# Substitutions in a nanobody against dihydrofolate reductase

The target is a bacterial dihydrofolate reductase.

Target sequence: MRKLKLQMGVSVDGFVSRPESESWISEWDEQLWRFTADLIETSDTILLGRGMTPEFMTYWEEAANKPEDQEFRIAKLLVDMPKIVFSQTINEVAGLNSRVENGPLVEAVTQLKQQPGKDLIVYGGIGFVSSLIENGLIDEFHFFVHPFAFGGGGRIFKSLVPLKHEASTAYECGIVVNSYILDNNQT

Starting nanobody, numbered sequentially along the chain: QVQLVESGGGLVQAGGSLRLSCAASERTFGIAVMGWFRQAPGKEREFVAAIRLLVGKTDYADSVKGRFTISRDNNKNTISLQMNSLKPEDTAVYYCAASRFLLRNYAPNKFHHWGQGTQVTVSS

This is the structural model for those sequences.
């Protein structure tokens, strides 16, 4: 059964966004870029919420045209991978290798997991990810913990979610990647 | 897209001062670092100064420490470079640059937004 994997940047104190406009994103070292490429390559499909989709497509399609940039390899992987945009309000989306899914969230994601193929990966937005978590649909969580506490901002968890720790790796750039699986076994 | 526009270049005598400004066309939304580079004729573009917008930390090239000061005006989405005690060796085209990442070093290829440059000429 295919797994749905989340990759998301987070502050030390559990926020995934800030109200202020300045970027908090650390430059990544080569090992973190390699981990990220390997994680993407475990998957063959990207799931996106409608709200994030225009920014996601614009950013990565532009990055895929800049071969000298450190983001280029990741950009090519993301642009080339099939994308499913979840929405009840639109029928088409701009962006390469994408389609819209209008069906009920749980049924659509469950059906995807039952098909043959590699795993699925999701990046956001916050509301879409929160809905996936609320319905127990995210199987693996990969949190890129940046070296800041925000004291406020956006959160993706609305209630208690039991998790089992799988791995933690500290990178020289200051990011710690913490990986968890959903723990449906409440022993 | 972010557009960067420099101003304040010109001709000045050695020992003089100039103030460069760089205005972003939009808010600094999604920008982590802004800075200044310079390029003299026949030389590679070199780092001058940077400011990390989140916390205001500044960094300088050794050749300009104590003479140049980078600062930010949050209300105008503008950074400035105050250049004091100018030397003929400071003669160059000065470029404003920006990155969305909190950079570990300030190599030019890590900046994705560049201004058109402004000439600074220091006469002896």

All structures and binding effects described here are computed rather than measured.

## Variant 1: I31→L/L102→I

The starting design is the first reference. Binder I31, in CDR1, forms a backbone hydrogen bond with target S23. Binder L102, in CDR3, rests against target W24, I25 and F148 and pairs its backbone with those of I25 and E27.

When I31→L/L102→I is introduced into the reference, predicted binding declines sharply. No reliable bound structure emerges, so contacts cannot explain why two exchanges between isomers cost so much. The reference is kept.

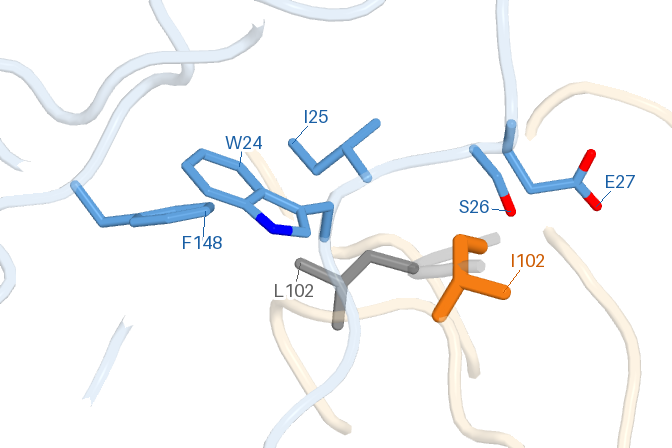
Binder L102→I, with the old side chain in gray, the new one in orange, and target W24, I25, S26, E27 and F148 in blue. Here and below, any dashes link polar atoms that lie close in one sampled model; the text counts only contacts that most of the models share.

## Variant 2: F29→T/F101→H

Binder F29, in CDR1, touches target S21, while binder F101, in CDR3, lies across target I25, S26, E27 and E71.

With F29→T/F101→H in the reference, modelled binding is greatly weakened, and the pair is set aside. The binder cannot be placed with confidence. Both new side chains are smaller and more polar, so lost nonpolar surface is a possible cause.

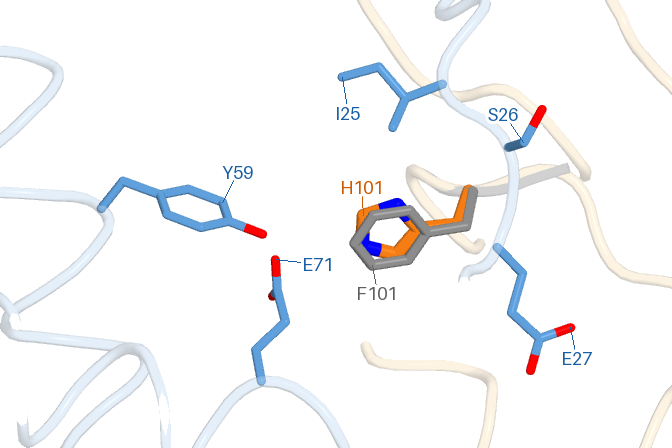
Binder F101→H, overlaid on the reference pose, near target I25, S26, E27, Y59 and E71.

## Variant 3: L54→I/H112→R

Binder L54, in CDR2, contacts target W24 and F148. Binder H112, in CDR3, touches target D69.

L54→I/H112→R increases predicted affinity, and this variant becomes the reference. Binder I54 keeps target W24 and trades F148 for R18. Binder R112 forms salt bridges with target D69 and E71, lies along Y59, A63 and K66, and hydrogen-bonds with Y59 and K66. Binder F101 also gains target W33 and Q70. Arginine's long, positively charged side chain plausibly suits this acidic patch, although its contribution is not separated from that of I54.

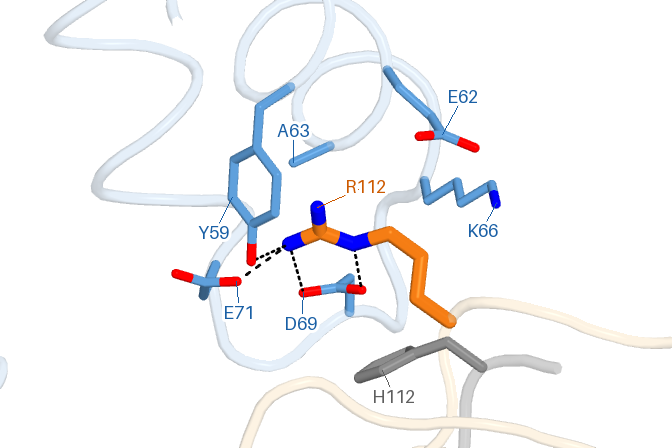
Binder H112→R among target Y59, E62, A63, K66, D69 and E71.

## Variant 4: I31→L/L102→I

In the new reference, binder I31 still bonds to the backbone of target S23, and binder L102 still meets target W24, I25 and F148.

Computed binding after I31→L/L102→I remains comparable, so the reference stands. The backbone bonds survive, while binder I102 loses its packing against target I25. Elsewhere, binder R104 gains target E172 and C173, binder I54 exchanges target R18 for E22, and binder L53 leaves target E22. These gains and losses may cancel.

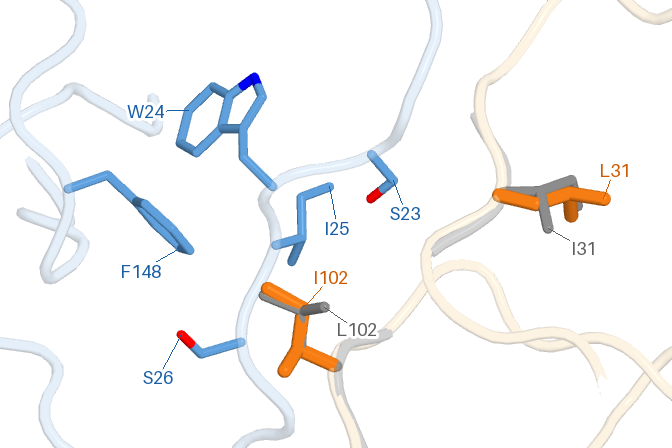
Binder I31→L/L102→I beside target S23, W24, I25, S26 and F148.

## Variant 5: I31→L/F101→K/L102→I

The same pair is joined by a substitution of binder F101, whose ring contacts target I25, E27, W33, Q70 and E71.

The sequence containing I31→L/F101→K/L102→I is predicted to bind far more loosely and is not retained. Binder K101 makes a salt bridge with target E71, and binder R104 makes one with target E27, but binder R100 and R112 both lose hydrogen bonds to target Y59. Both of those arginines engage target E71 in the reference, so another positive charge may disturb their arrangement. New salt bridges need not mean a net gain.

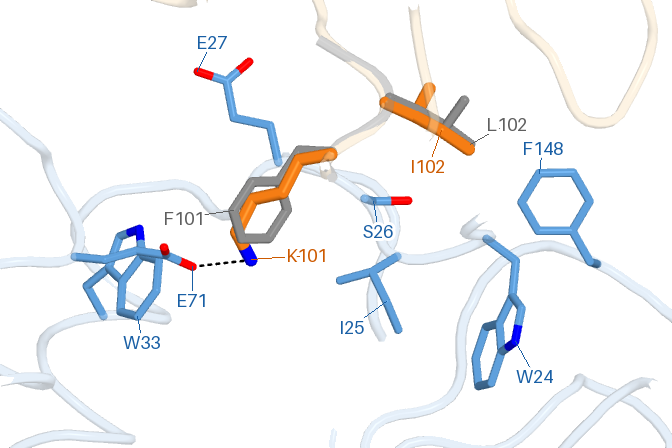
Binder F101→K/L102→I with target W24, I25, E27, W33, E71 and F148.

## Variant 6: I31→L/F101→K

Here binder L102 stays. The substitutions fall on binder I31, paired with target S23, and binder F101, which spans target I25, W33 and E71, among others.

When I31→L/F101→K enters the reference, expected binding declines steeply, and the reference is kept. There is no dependable pose to interpret, but the result shows that a large loss can occur here without L102→I.

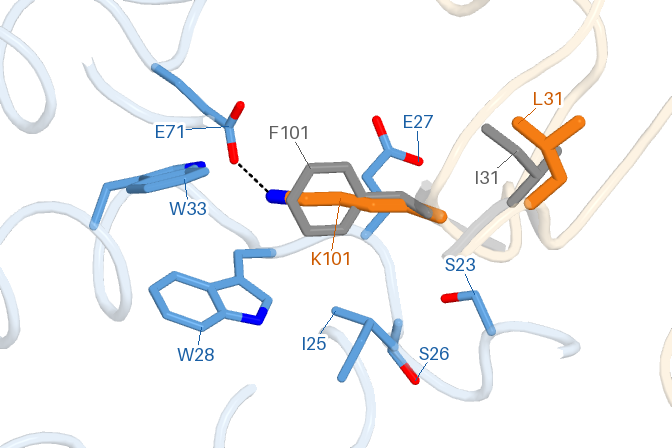
Binder I31→L/F101→K with target S23, I25, E27, W33 and E71.

## Variant 7: I31→T/A32→R

Binder I31 and A32 both meet target S23, the first through its backbone and the second by packing.

On introducing I31→T/A32→R, predicted binding is severely weakened, and neither substitution is kept. The bound arrangement is uncertain. Arginine may be too large for alanine's place against the target loop, though threonine could also contribute.

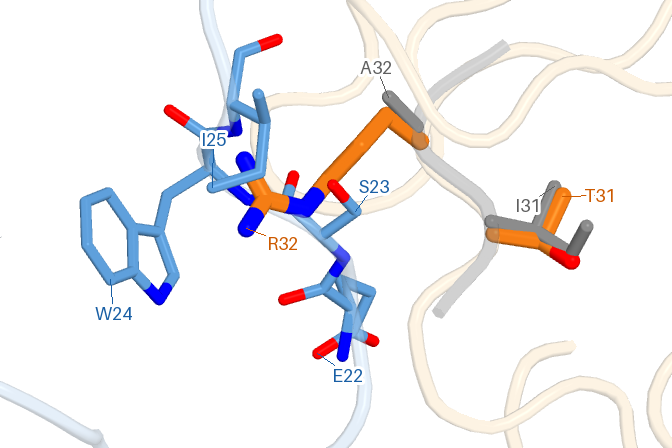
Binder I31→T/A32→R, overlaid on the reference pose, beside target E22, S23, W24 and I25.

## Variant 8: V55→D/R100→H/F101→K

Binder V55, in CDR2, has no persistent target contact. Binder R100 makes a backbone hydrogen bond to target S23, packs and hydrogen-bonds with Y59, and forms a salt bridge with E71. Binder F101 touches that same glutamate.

V55→D/R100→H/F101→K raises computed affinity, and all three substitutions pass into the reference. Binder H100 retains the target S23 bond and Y59 packing, while binder K101 takes over the salt bridge to target E71 and lies along I25, S26 and E27. Binder R112 now bonds to the backbone of target Y59, and binder K110 reaches target Q70. Binder D55 makes no lasting contact.

Lysine at 101 may work better once the neighboring arginine no longer competes for the glutamate. This is an inference, since variants 5 and 6 also differ at binder positions 31 and 55.

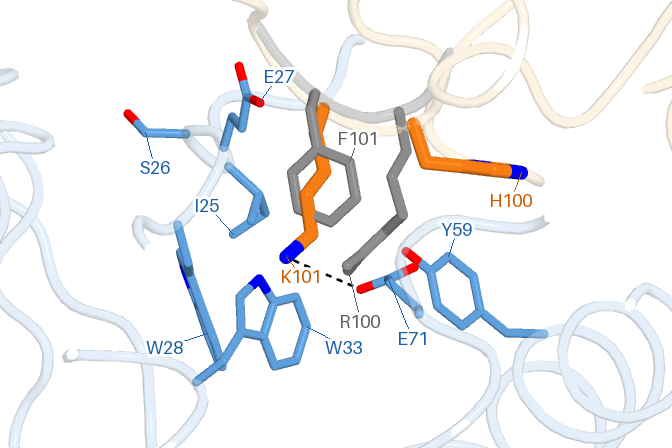
Binder R100→H/F101→K with target I25, S26, E27, Y59 and E71.

## Variant 9: F29→H/L53→Y

Binder F29 now rests on target E55 and T58, and binder L53, in CDR2, on target E22.

Modelled binding after F29→H/L53→Y deteriorates, leaving the reference unchanged. Binder H29 touches target S21 instead, while binder Y53 stays on target E22. The cost may lie in losing the phenylalanine's packing or in accommodating a bulkier tyrosine that finds no new partner.

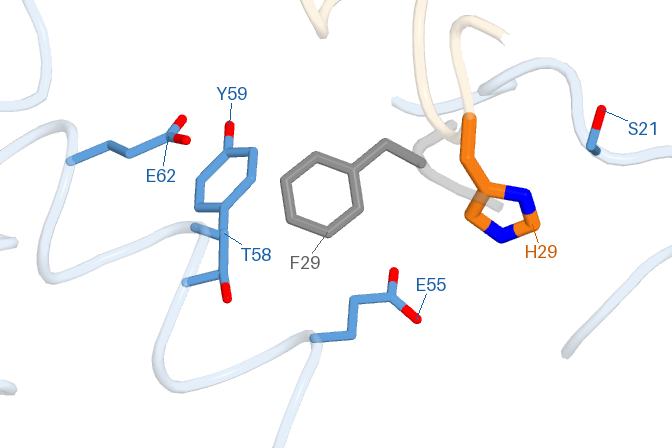
Binder F29→H with target S21, E55, T58, Y59 and E62.

## Variant 10: L53→R/I54→P

Binder L53 contacts target E22, and binder I54 lies against target R18 and W24.

The sequence containing L53→R/I54→P is expected to bind more loosely and is dropped. Binder R53 touches target E22 without forming a salt bridge, and binder P54 leaves target R18 and W24 for E22. The binder's framework residue R72 loses its salt bridge to that glutamate. Proline may reshape CDR2, or the new arginine may displace an established charge pair.

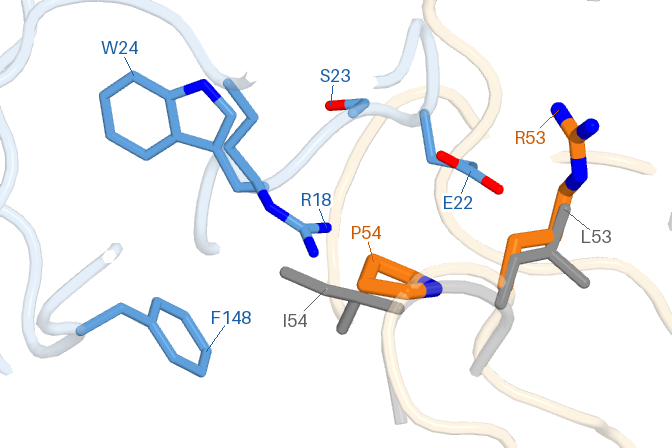
Binder L53→R/I54→P with target R18, E22, S23, W24 and F148.

## Variant 11: H100→R/K101→Y

Binder H100 meets target S23 and Y59, while binder K101 pairs with the charge of target E71.

When H100→R/K101→Y is introduced, predicted binding declines, and the reference stands. Binder R100 regains its salt bridge to target E71, and binder Y101 hydrogen-bonds to the same residue. Binder R112, however, now sits close to the positive charge of target K66. That repulsion, or the loss of the lysine, may outweigh the new contacts.

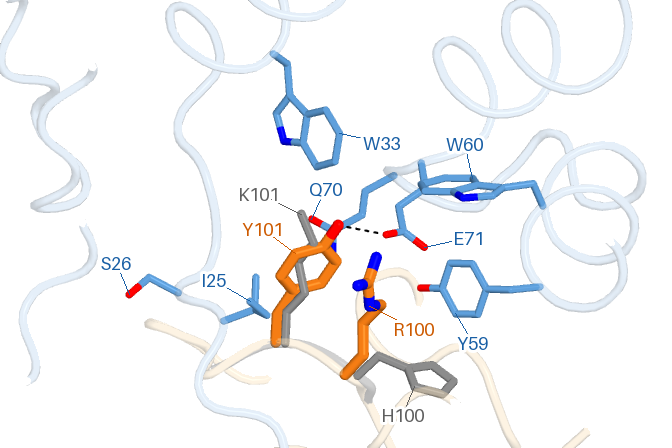
Binder H100→R/K101→Y with target I25, S26, W33, Y59, Q70 and E71.

## Variant 12: I31→L/L102→I

Binder I31 still pairs with target S23. Binder L102, now preceded by H100 and K101, contacts target W24, I25 and F148.

With I31→L/L102→I introduced, computed binding is improved, and the variant becomes the reference. The backbone bonds persist, binder I102 packs against target W24 and F148 but not I25, and binder R104 gains packing against target E27. These small differences do not clearly explain the gain, though β-branched isoleucine may favor the extended backbone needed for pairing. The same substitutions give a large predicted loss in variant 1 and little change in variant 4, so their effect appears to depend on the surrounding sequence.

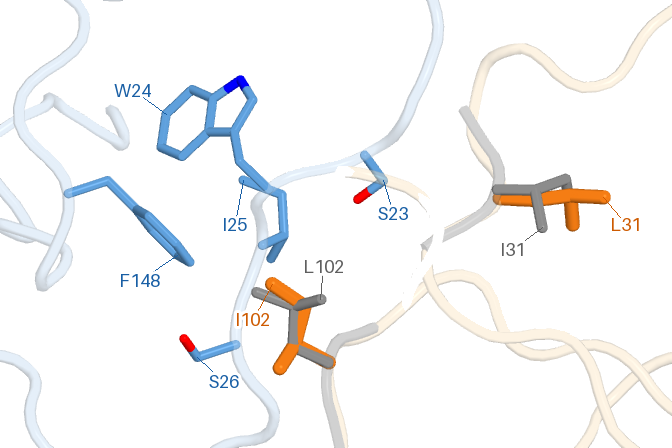
Binder I31→L/L102→I next to target S23, W24, I25, S26 and F148.

## Variant 13: G30→L/L53→I

Binder G30, in CDR1, only grazes target S21 and S23, and binder L53 rests on target E22.

G30→L/L53→I greatly decreases predicted affinity relative to the reference, which is kept. Binder L30 contacts target S21, E22 and S23, and binder I53 keeps target E22, but binder R72 loses both its packing and its salt bridge there. Filling the space beside glycine may push the target loop away from the framework.

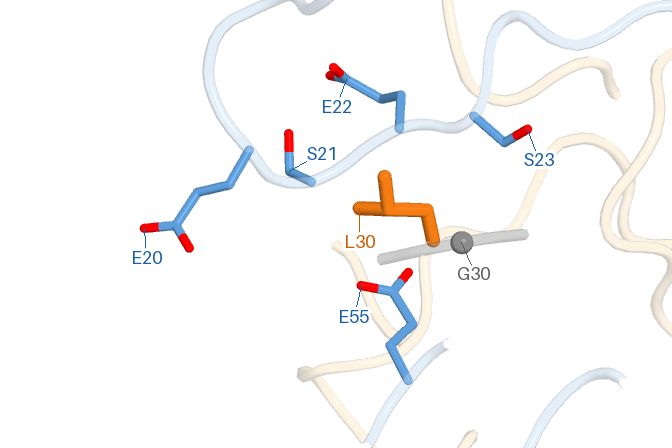
Binder G30→L with target E20, S21, E22, S23 and E55.

## Variant 14: I102→L/R112→H

These substitutions restore two starting residues. Binder I102 contacts target W24 and F148, while binder R112 engages target Y59, A63, K66, D69 and E71.

Expected binding after I102→L/R112→H deteriorates markedly, and neither reversion is kept. Binder L102 regains packing against target I25, but binder H112 offers only a hydrogen bond to target D69. Binder K101, R104 and K110 also lose packing. Loss of the arginine's network is a likely cause, although the two changes are not tested separately.

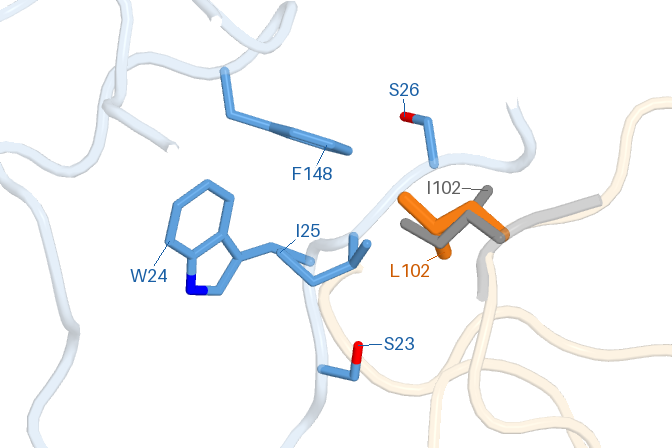
Binder I102→L with target S23, W24, I25, S26 and F148.

## Variant 15: G30→S/L31→R/I102→M

Binder G30 lies near target S21 and S23, binder L31 bonds to target S23, and binder I102 meets target W24 and F148.

The sequence containing G30→S/L31→R/I102→M is modelled as binding more loosely and is set aside. The backbone bonds remain, binder S30 touches target E22 and S23, and binder M102 adds target S26. Binder R72 and R104, however, lose packing against target E22 and E27, respectively. The added contacts may not repay that disturbance.

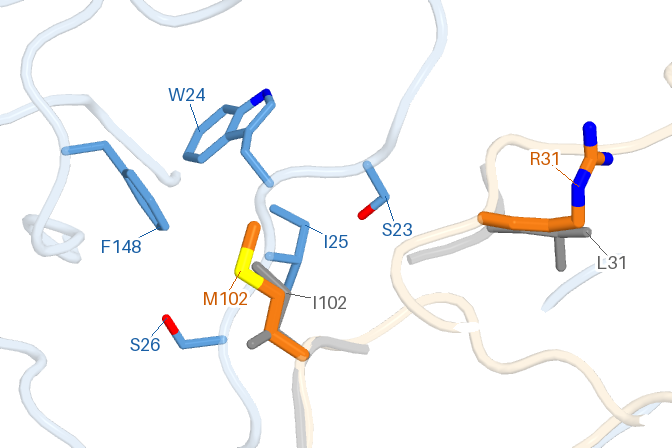
Binder L31→R/I102→M with target S23, W24, I25, S26 and F148.

## Variant 16: G30→R/K101→N/R104→K

Binder G30 skims target S21 and S23, binder K101 forms a salt bridge with target E71, and binder R104, in CDR3, contacts target E27 and C173.

When G30→R/K101→N/R104→K is introduced, predicted binding declines, and the reference is retained. Binder R30 packs against target S21 and S23, and binder K104 gains a hydrogen bond to the backbone of target E172. Binder N101 bonds to target Q70 but loses I25 and E71. A short, neutral asparagine probably replaces lysine poorly, though the other substitutions may share the cost.

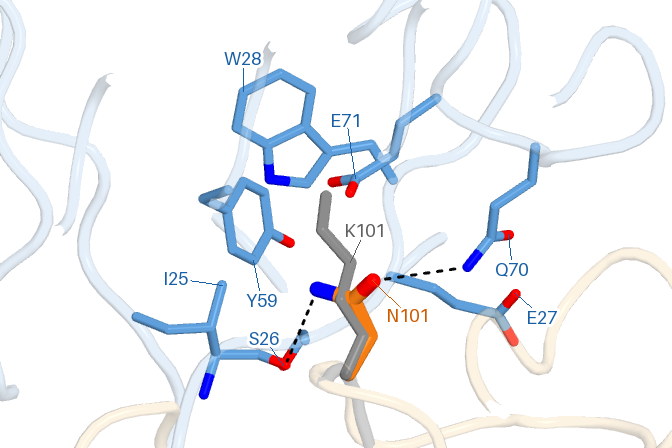
Binder K101→N with target I25, S26, E27, Q70 and E71.

## The resulting design and what the target favors

The best design is variant 12, which carries I31→L/L54→I/V55→D/R100→H/F101→K/L102→I/H112→R. It is predicted to bind far better than the starting nanobody, and its interface is modelled with confidence.

Final sequence: QVQLVESGGGLVQAGGSLRLSCAASERTFGLAVMGWFRQAPGKEREFVAAIRLIDGKTDYADSVKGRFTISRDNNKNTISLQMNSLKPEDTAVYYCAASHKILRNYAPNKFRHWGQGTQVTVSS

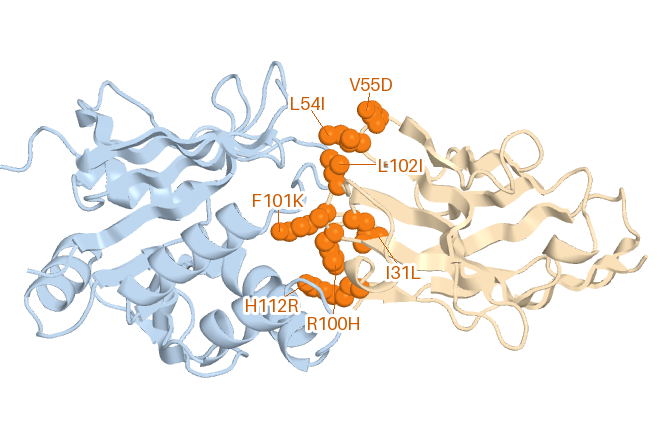
The whole final complex, with the target in pale blue, the binder in pale orange, and side chains that differ from the start as orange spheres.

The predictions favor a binder that pairs with the target's S23–E27 loop through backbone hydrogen bonds at binder positions 31, 100, 102 and 104. Branched nonpolar side chains support this pairing, with binder I54 against target R18 and W24, and binder I102 against target W24 and F148.

They also favor long, positive side chains at particular acidic sites: binder R72 at target E22, binder K110 at target E27, binder K101 at target E71, and binder R112 at target D69 and E71. Binder K101 fares best alongside H100, which packs against target Y59.

On the binder, the predictions argue against enlarging G30 or A32, making F29 polar, placing proline at 54, combining R100 with K101, or disrupting the salt bridges of R72 and R112. Each preference comes from substitutions made in groups, so it is best supported in the sequence context where it appears.